Side-chain swaps in a nanobody against ribosomal protein bL21

The target was bL21, a protein of the large ribosomal subunit, from Actinomycetota. The site lay mostly on its beta strands, with a few adjoining loop residues, and mixed hydrophobic side chains with charged ones.

Target sequence: MYAIVRSGGRQEKVAVGDTVVMDRQSAELGSNISLPALLVVENGKVTHDAATLSATKVTAEVVSHDRGPKIKIQHYRNKTGYKRRLGHRQELTTVRVTDIKVGK

Starting nanobody: QVQLQESGGGLVQAGGSLRLSCAASGGIDSLYTLAWFRQAPGKAREFAAGIFVRSGVTDYEDSVKGRFTISRDNAKNTMYLQMNSLKPEDTAVYYCAARGPGGFFRIRDEEHYAYWGKGTQVTVSS

Predicted complex (target, then binder):
Amino acid sequence: MYAIVRSGGRQEKVAVGDTVVMDRQSAELGSNISLPALLVVENGKVTHDAATLSATKVTAEVVSHDRGPKIKIQHYRNKTGYKRRLGHRQELTTVRVTDIKVGK
Amino acid sequence: QVQLQESGGGLVQAGGSLRLSCAASGGIDSLYTLAWFRQAPGKAREFAAGIFVRSGVTDYEDSVKGRFTISRDNAKNTMYLQMNSLKPEDTAVYYCAARGPGGFFRIRDEEHYAYWGKGTQVTVSS
């Protein structure tokens, strides 16, 4: 069984047991989050009707919050030849998909 | 430009152990996820093990769980795959793969990896 979920305007396939990275979520480590399902496939049967999907629950446990590698950003300011290197790191959350329940 | 090079492959008897290494160079500061994939003769390439370099979170394909251990030495920019209790079914070319952060992705999905090594052969005799 797997679901197609939406995250950040993207559609991605997930199954129970998958480890998934996404943009930072506010949920605490060890807590559960829900991923909106666009489609569920179970035993070859596709579920895509809106009522069933709105009741469908894709559950994932927050495993870590971290930042990606430092991305060096250079800025030229005016005509001074000044360079300033800014460290920027993407805020990220890693989750593990624990359950997919088709709604009723 | 990130470059990956595997080493440590070879011939080993069933029940034996090998340790694969993947040395990373180039723009390695941008890497977020490292993984090992493998391709057995006549089969599609499949995920074996992966690690998020910052958090240390790992994932393993079910058939290798408990036998393989992925690790990383930050000082050497090297990823390792310790392979214990090897079986003939583990015979494959093993590839090191890497990607940076960004977007939604599944660690097991080979399509999400931008950088690949050339592979190292592991052969397990019965």

Structures and outcomes alike were computed, and none was measured in an assay. Numbering ran sequentially along each chain, not by an antibody scheme. Each round began from the best design so far, called the parent sequence.

At the start, all three binding loops (CDRs) met the target. In CDR3, binder Phe105 and Ile107 paired backbone to backbone with target Val21 and Thr19, as neighbouring strands do. Binder Phe52 in CDR2 rested on the same strand, and binder Tyr32 in CDR1 hydrogen-bonded to target Asp66.

Round 1 made p.Phe105Tyr in CDR3, and predicted affinity increased. Both rings lay against target Val21, with the same backbone pairing. Next door, binder Phe104 left target Val14 and gained target Arg6, Arg10 and Gln11. The added hydroxyl had no evident partner, so the benefit may have come from how the loop settled. The swap was carried forward.

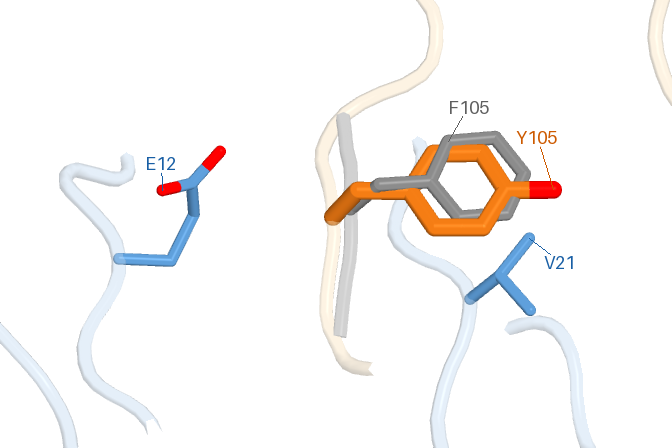
The p.Phe105Tyr swap, with the old side chain gray, the new one orange, and target Glu12 and Val21 blue. These views use one predicted model apiece and draw its polar contacts as dashes; the description keeps to bonds found in a majority of the models.

Round 2 combined p.Arg54Lys in CDR2 with p.Arg106Leu in CDR3 and gave a far poorer predicted binder. Binder Arg54 had hydrogen-bonded to the backbone of target Arg67, while binder Arg106 had bonded to the backbone of target Lys13 and formed a salt bridge with target Asp18. The variant could not be placed reliably. Leucine cannot form that bridge, a plausible cause, but neither swap was isolated.

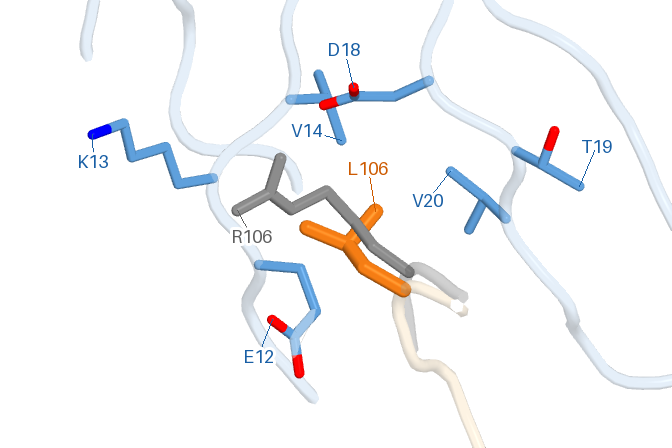
The p.Arg106Leu swap near target Glu12, Lys13 and Asp18.

In round 3, p.Ser55Tyr in CDR2 was predicted to diminish binding sharply. The serine had only grazed target Ser64 and Asp66. The ring may have been hard to accommodate, though there was no dependable model of the complex to confirm this.

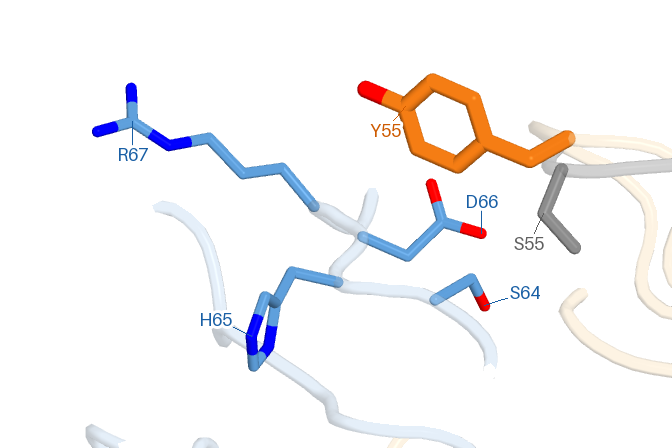
The p.Ser55Tyr swap beside target Ser64, His65, Asp66 and Arg67.

Round 4 tried p.Ser55Arg, and predicted affinity decreased. Despite the nearby negative charge of target Asp66, the arginine found no lasting partner. Binder Tyr32 lost its hydrogen bond to that aspartate and its packing against both it and target Val21. New contacts from binder Phe52, Phe104 and Ile107 apparently did not compensate.

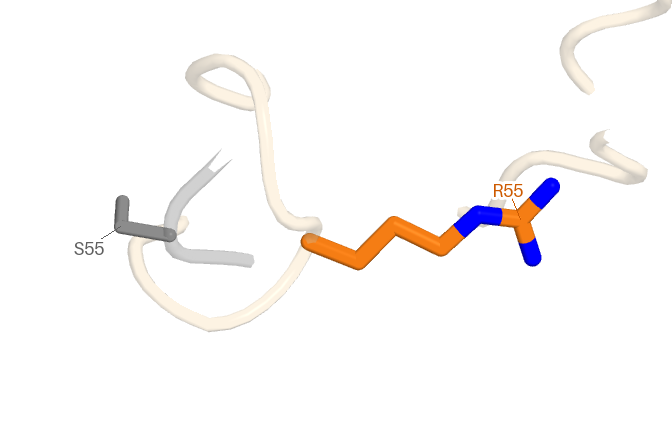
The p.Ser55Arg swap, with the old binder laid onto the new pose and no target residue close enough to draw.

Round 5 paired p.Thr58Gln in CDR2 with p.Pro101Tyr in CDR3, leaving predicted affinity about the same. Binder position 58 bonded to target Arg96 through its backbone, which glutamine preserved. The tyrosine extended the proline's contact with target Pro69 to target Gly68, Gln90 and Leu92, while binder Tyr32 lost target Gly68. The wider contact brought no net gain for the pair, and the parent sequence stood.

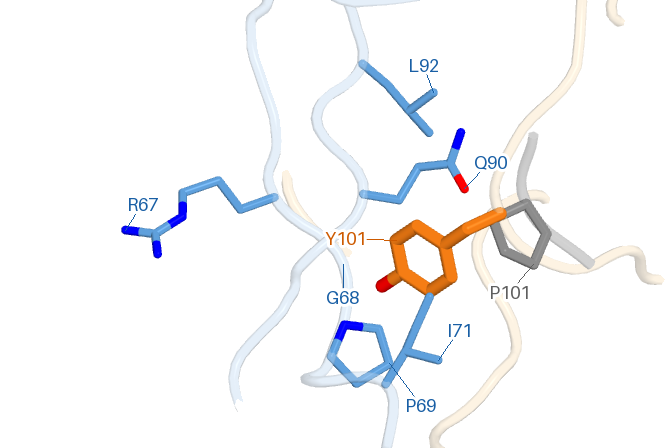
The p.Pro101Tyr swap among target Gly68, Pro69, Gln90 and Leu92.

With p.Ile107Leu in CDR3, round 6 produced a poorer predicted binder. Isoleucine had lain against target Thr19 and paired with its backbone, whereas the variant's placement was uncertain. Isoleucine branches next to the backbone and favors strand geometry, which leucine may have supported less well.

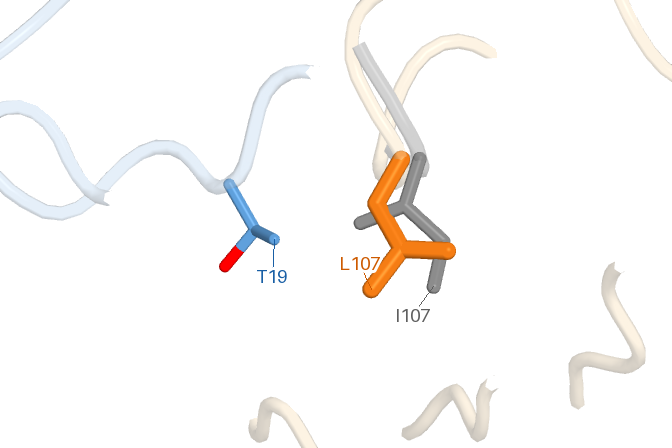
The p.Ile107Leu swap next to target Thr19.

Round 7 introduced p.Tyr32His in CDR1 and p.Arg54Asn in CDR2, and predicted binding was essentially unchanged. Histidine kept the hydrogen bond to target Asp66 and contact with target Val21 and Leu92, but no longer reached target Gly68 and Pro69. Asparagine kept the bond to the backbone of target Arg67, leaned on target Asp66 and removed a positive charge near target Arg89. Gains and losses may have cancelled, and the pair was not retained.

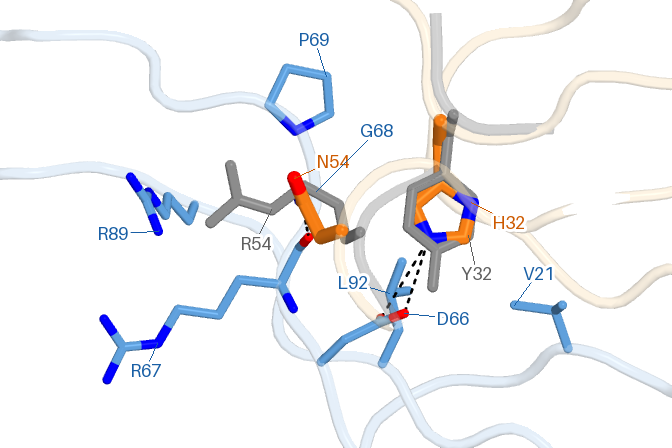
The p.Tyr32His and p.Arg54Asn swaps around target Val21, Asp66, Arg67 and Arg89.

In round 8, p.Phe104Ile and p.Tyr105Arg together decreased predicted affinity greatly. Binder Phe104 had covered a broad patch that included target Val5, Val20 and Met22, and binder Tyr105 had rested on target Val21. No convincing arrangement emerged afterward. Removing both rings probably cost hydrophobic packing, although the share of each was unknown.

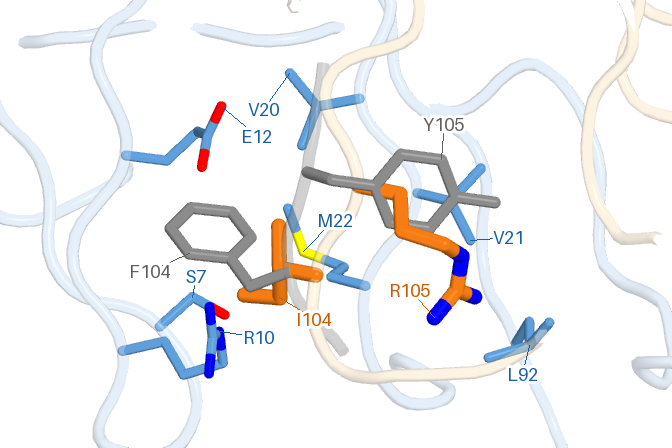
The p.Phe104Ile and p.Tyr105Arg swaps near target Glu12, Val20, Val21 and Met22.

The swap in round 9, p.Val57Ala in CDR2, was predicted to diminish binding. Valine had touched target Val63, and alanine, presumably too short, made no stable contact. The backbone hydrogen bond from neighbouring binder Thr58 to target Arg96 also disappeared.

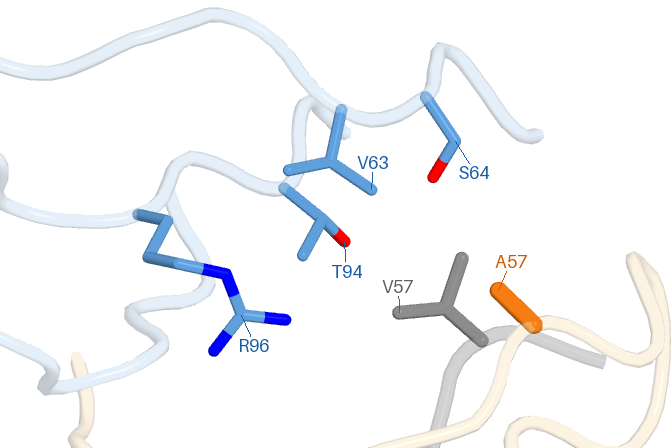
The p.Val57Ala swap facing target Val63, Ser64, Thr94 and Arg96.

Round 10 joined p.Arg54Asn with p.Ser55Arg and yielded a far better predicted binder. Binder Arg55 now lay against target Asp66 and formed a salt bridge with it. Binder position 54 gave up its bond to target Arg67 but also shed its like charge near target Arg89, and binder Tyr32 lost contact with target Val21. Since p.Ser55Arg alone had been unfavorable, its effect depended on its neighbour. Removing the adjacent arginine may have freed the new one to reach the aspartate. Both swaps entered the parent sequence.

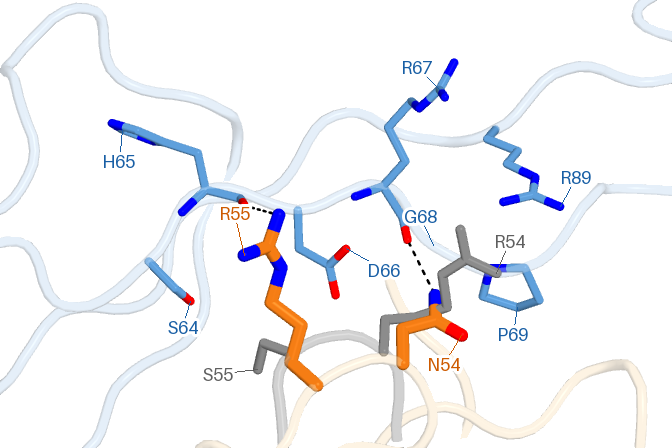
The p.Arg54Asn and p.Ser55Arg swaps near target Ser64, Asp66, Arg67 and Arg89.

Round 11 tested p.Ile107Met, and predicted affinity decreased steeply. Methionine retained both the packing and the backbone bond with target Thr19. Elsewhere, binder Phe104 lost target Arg6 and Gln11, and binder Arg106 lost a backbone bond to target Glu12 while gaining target Val14. As with leucine, losing the branch near the backbone may have unsettled the loop, but the contacts did not explain the size of the drop.

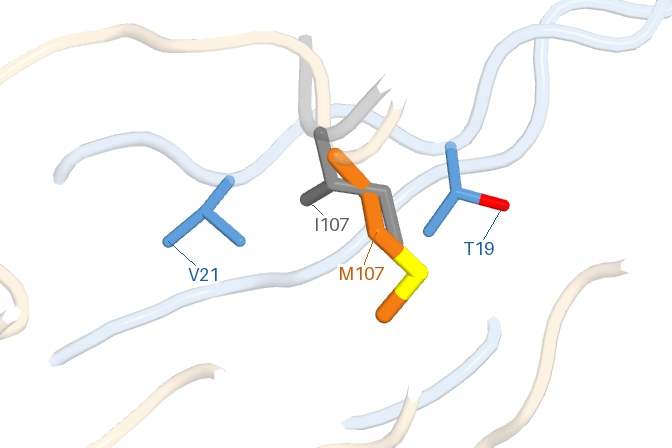
The p.Ile107Met swap beside target Thr19 and Val21.

In round 12, p.Asn54His made a much poorer predicted binder. Asparagine had only brushed target Asp66 and Arg67. Histidine pressed against that aspartate, and binder Tyr32 lost its hydrogen bond to it, suggesting that the new contact disturbed a more useful one.

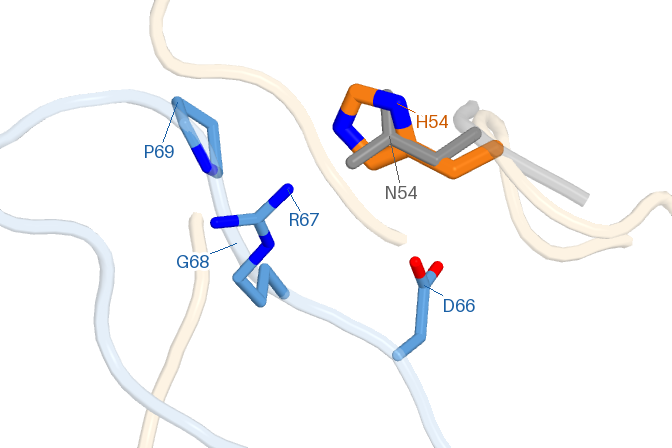
The p.Asn54His swap alongside target Asp66, Arg67, Gly68 and Pro69.

Round 13 brought p.Phe52Tyr in CDR2, which was predicted to diminish binding severely. Phenylalanine had sat against target Thr19, Val21 and Thr94, and the tyrosine variant had no trustworthy placement. The extra hydroxyl may have lacked room or a hydrogen-bonding partner there.

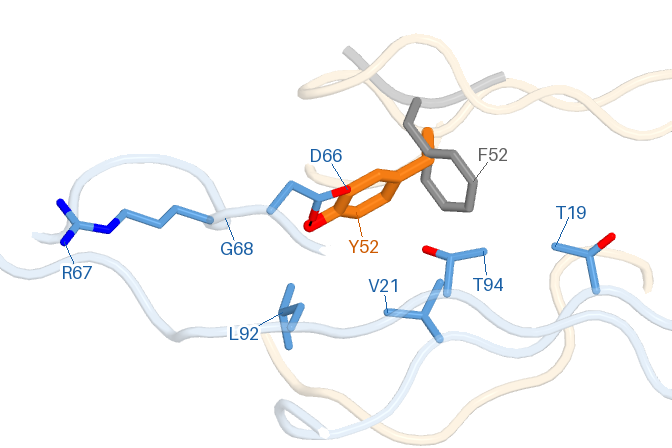
The p.Phe52Tyr swap near target Thr19, Val21 and Thr94.

Round 14 coupled p.Leu31Ala in CDR1 with p.Gly102Arg in CDR3, and predicted affinity decreased by a wide margin. The leucine had scarcely reached target Pro69, while the glycine backbone had hydrogen-bonded to target Gln90. The new complex was too uncertain to interpret. Glycine allows backbone shapes that arginine resists, making it the likelier loss, though the swaps were not separated.

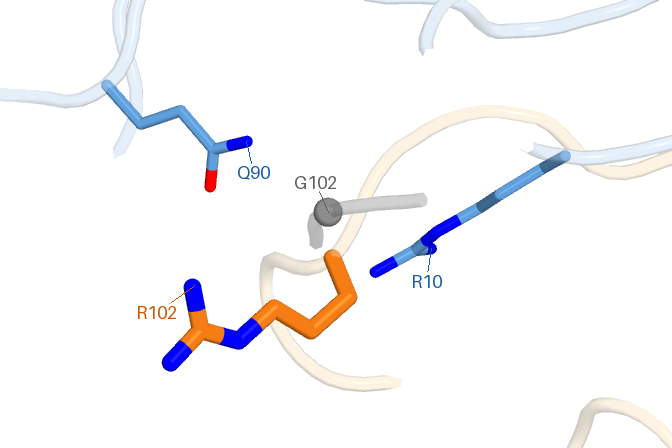
The p.Gly102Arg swap with target Arg10 and Gln90.

With p.Tyr32Lys, round 15 gave a far poorer predicted binder. Tyrosine had bonded to target Asp66 and covered target Gly68, Pro69 and Leu92. Lysine could in principle pair with the aspartate, yet no reliable binding geometry appeared. Given the tolerance of histidine in round 7, a flat ring that donates a hydrogen bond seemed to matter more than charge.

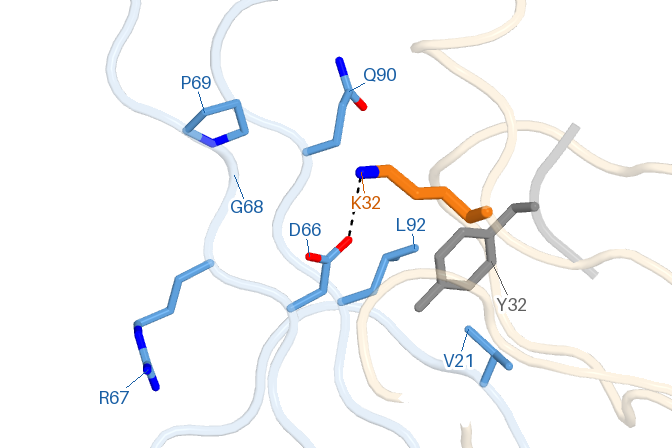
The p.Tyr32Lys swap among target Asp66, Gly68, Pro69 and Leu92.

Round 16 reversed a charge with p.Arg106Asp, and predicted affinity decreased sharply. Arginine had contacted target Glu12, bonded to the backbone of target Lys13 and bridged to target Asp18. The variant could not be positioned with confidence, but an aspartate facing those acidic residues would be expected to be repelled.

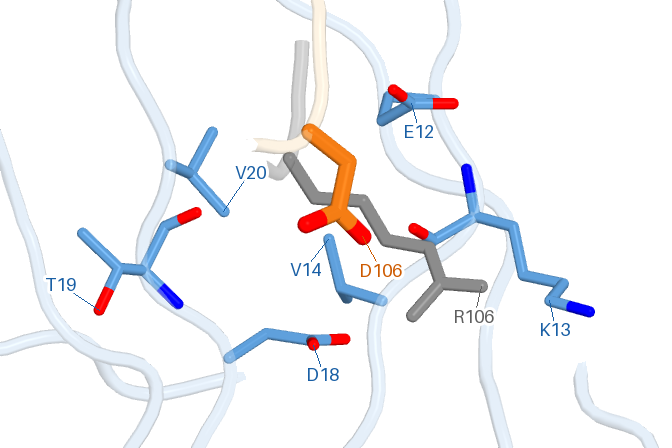
The p.Arg106Asp variant laid onto the earlier design's pose, near target Glu12, Lys13 and Asp18.

In round 17, p.Tyr105Trp was predicted to diminish binding greatly. Tryptophan kept the packing and backbone pairing with target Val21. However, binder Tyr32 lost its bond to target Asp66, binder Asp59 its packing against target Thr19, and binder Phe104 its contact with target Gln11. The larger ring may have shifted the nanobody enough to affect all three loops.

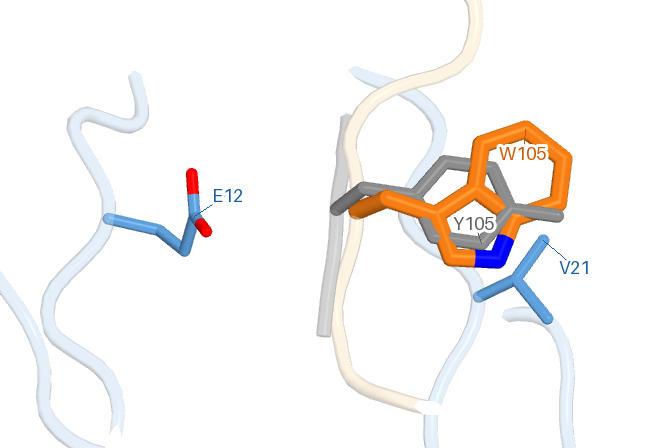
The p.Tyr105Trp swap beside target Glu12 and Val21.

Round 18 made p.Tyr105Ile, a poorer predicted binder than the parent sequence. Again the contacts with target Val21 survived while the bond from binder Tyr32 to target Asp66 did not. Binder Phe104 traded target Val5 and Arg6 for target Val14. The side chain at binder position 105 thus appeared to influence how the rest of the interface sat.

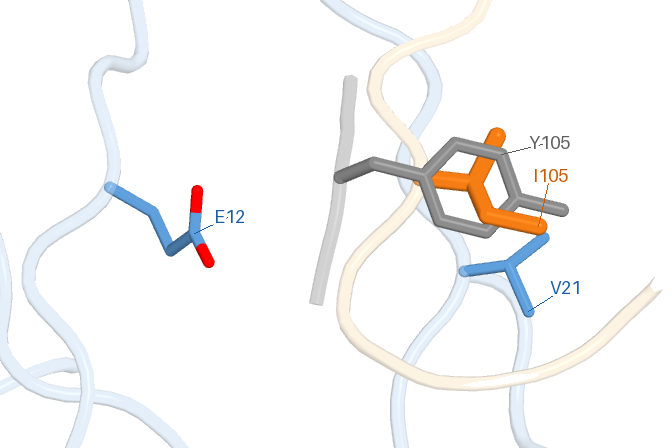
The p.Tyr105Ile swap beside target Glu12 and Val21.

Round 19 tried p.Phe52Val, which was predicted to boost binding. Valine only skimmed target Val21 and Thr94 and no longer reached target Thr19. Around it, binder Tyr32 regained target Val21, binder Asn54 hydrogen-bonded to target Asp66, and binder Val57 reached target Thr94. A smaller residue may have let its neighbours settle closer, which would also fit the result with tyrosine. The swap was kept.

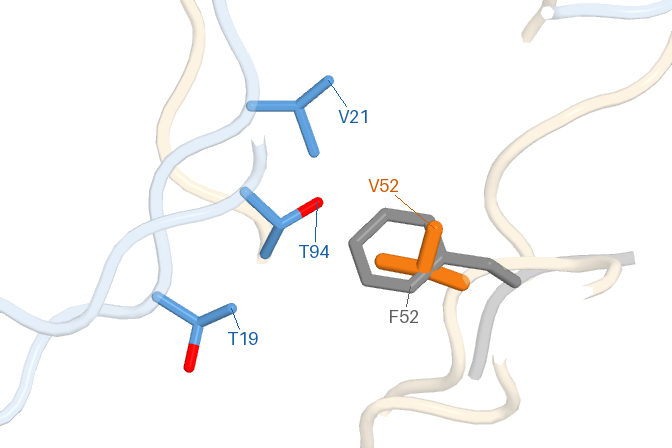
The p.Phe52Val swap facing target Thr19, Val21 and Thr94.

The best design overall carried p.Phe52Val, p.Arg54Asn, p.Ser55Arg and p.Phe105Tyr. It was a far better predicted binder than the starting nanobody, and its interface was modelled with confidence.

Final sequence: QVQLQESGGGLVQAGGSLRLSCAASGGIDSLYTLAWFRQAPGKAREFAAGIVVNRGVTDYEDSVKGRFTISRDNAKNTMYLQMNSLKPEDTAVYYCAARGPGGFYRIRDEEHYAYWGKGTQVTVSS

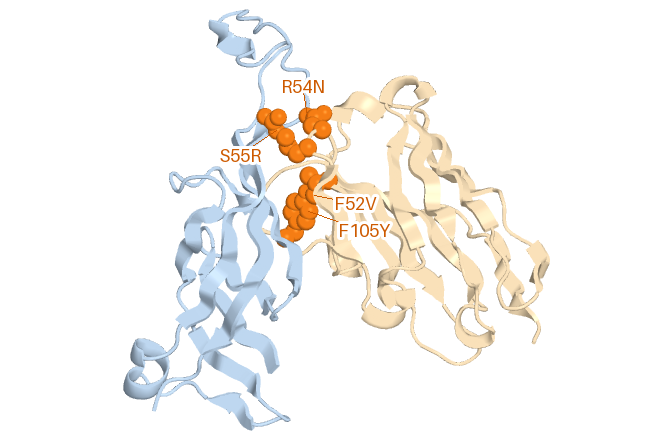
The whole final complex, with the target pale blue, the binder pale orange, and side chains that differ from the start as orange spheres.

Taken together, the predictions favored a CDR3 paired along the target strand at Thr19 and Val21. On the binder, tyrosine was the best residue tried at 105 and isoleucine the best at 107. Beside them, binder Phe104 covered a hydrophobic patch and binder Gly102 supplied a backbone bond, although both were changed only in paired swaps. Binder Arg106 provided a long, positive side chain for target Asp18.

The other focus was target Asp66. There the predictions favored a hydrogen-bonding ring at binder position 32 and arginine at 55, provided it came with the small, neutral asparagine at 54. Nearby on the binder, they favored compact valine at 52 and enough hydrophobic reach at 57 to meet target Val63.

The binder changes to avoid, by these predictions, were an acid at 106, lysine at 32, tyrosine at 52 or 55, histidine at 54, alanine at 57, tryptophan or isoleucine at 105, and even leucine or methionine at 107. Added contact at one position was a poor guide to predicted affinity, and the favored side chains were those that seemed to leave their neighbours well placed.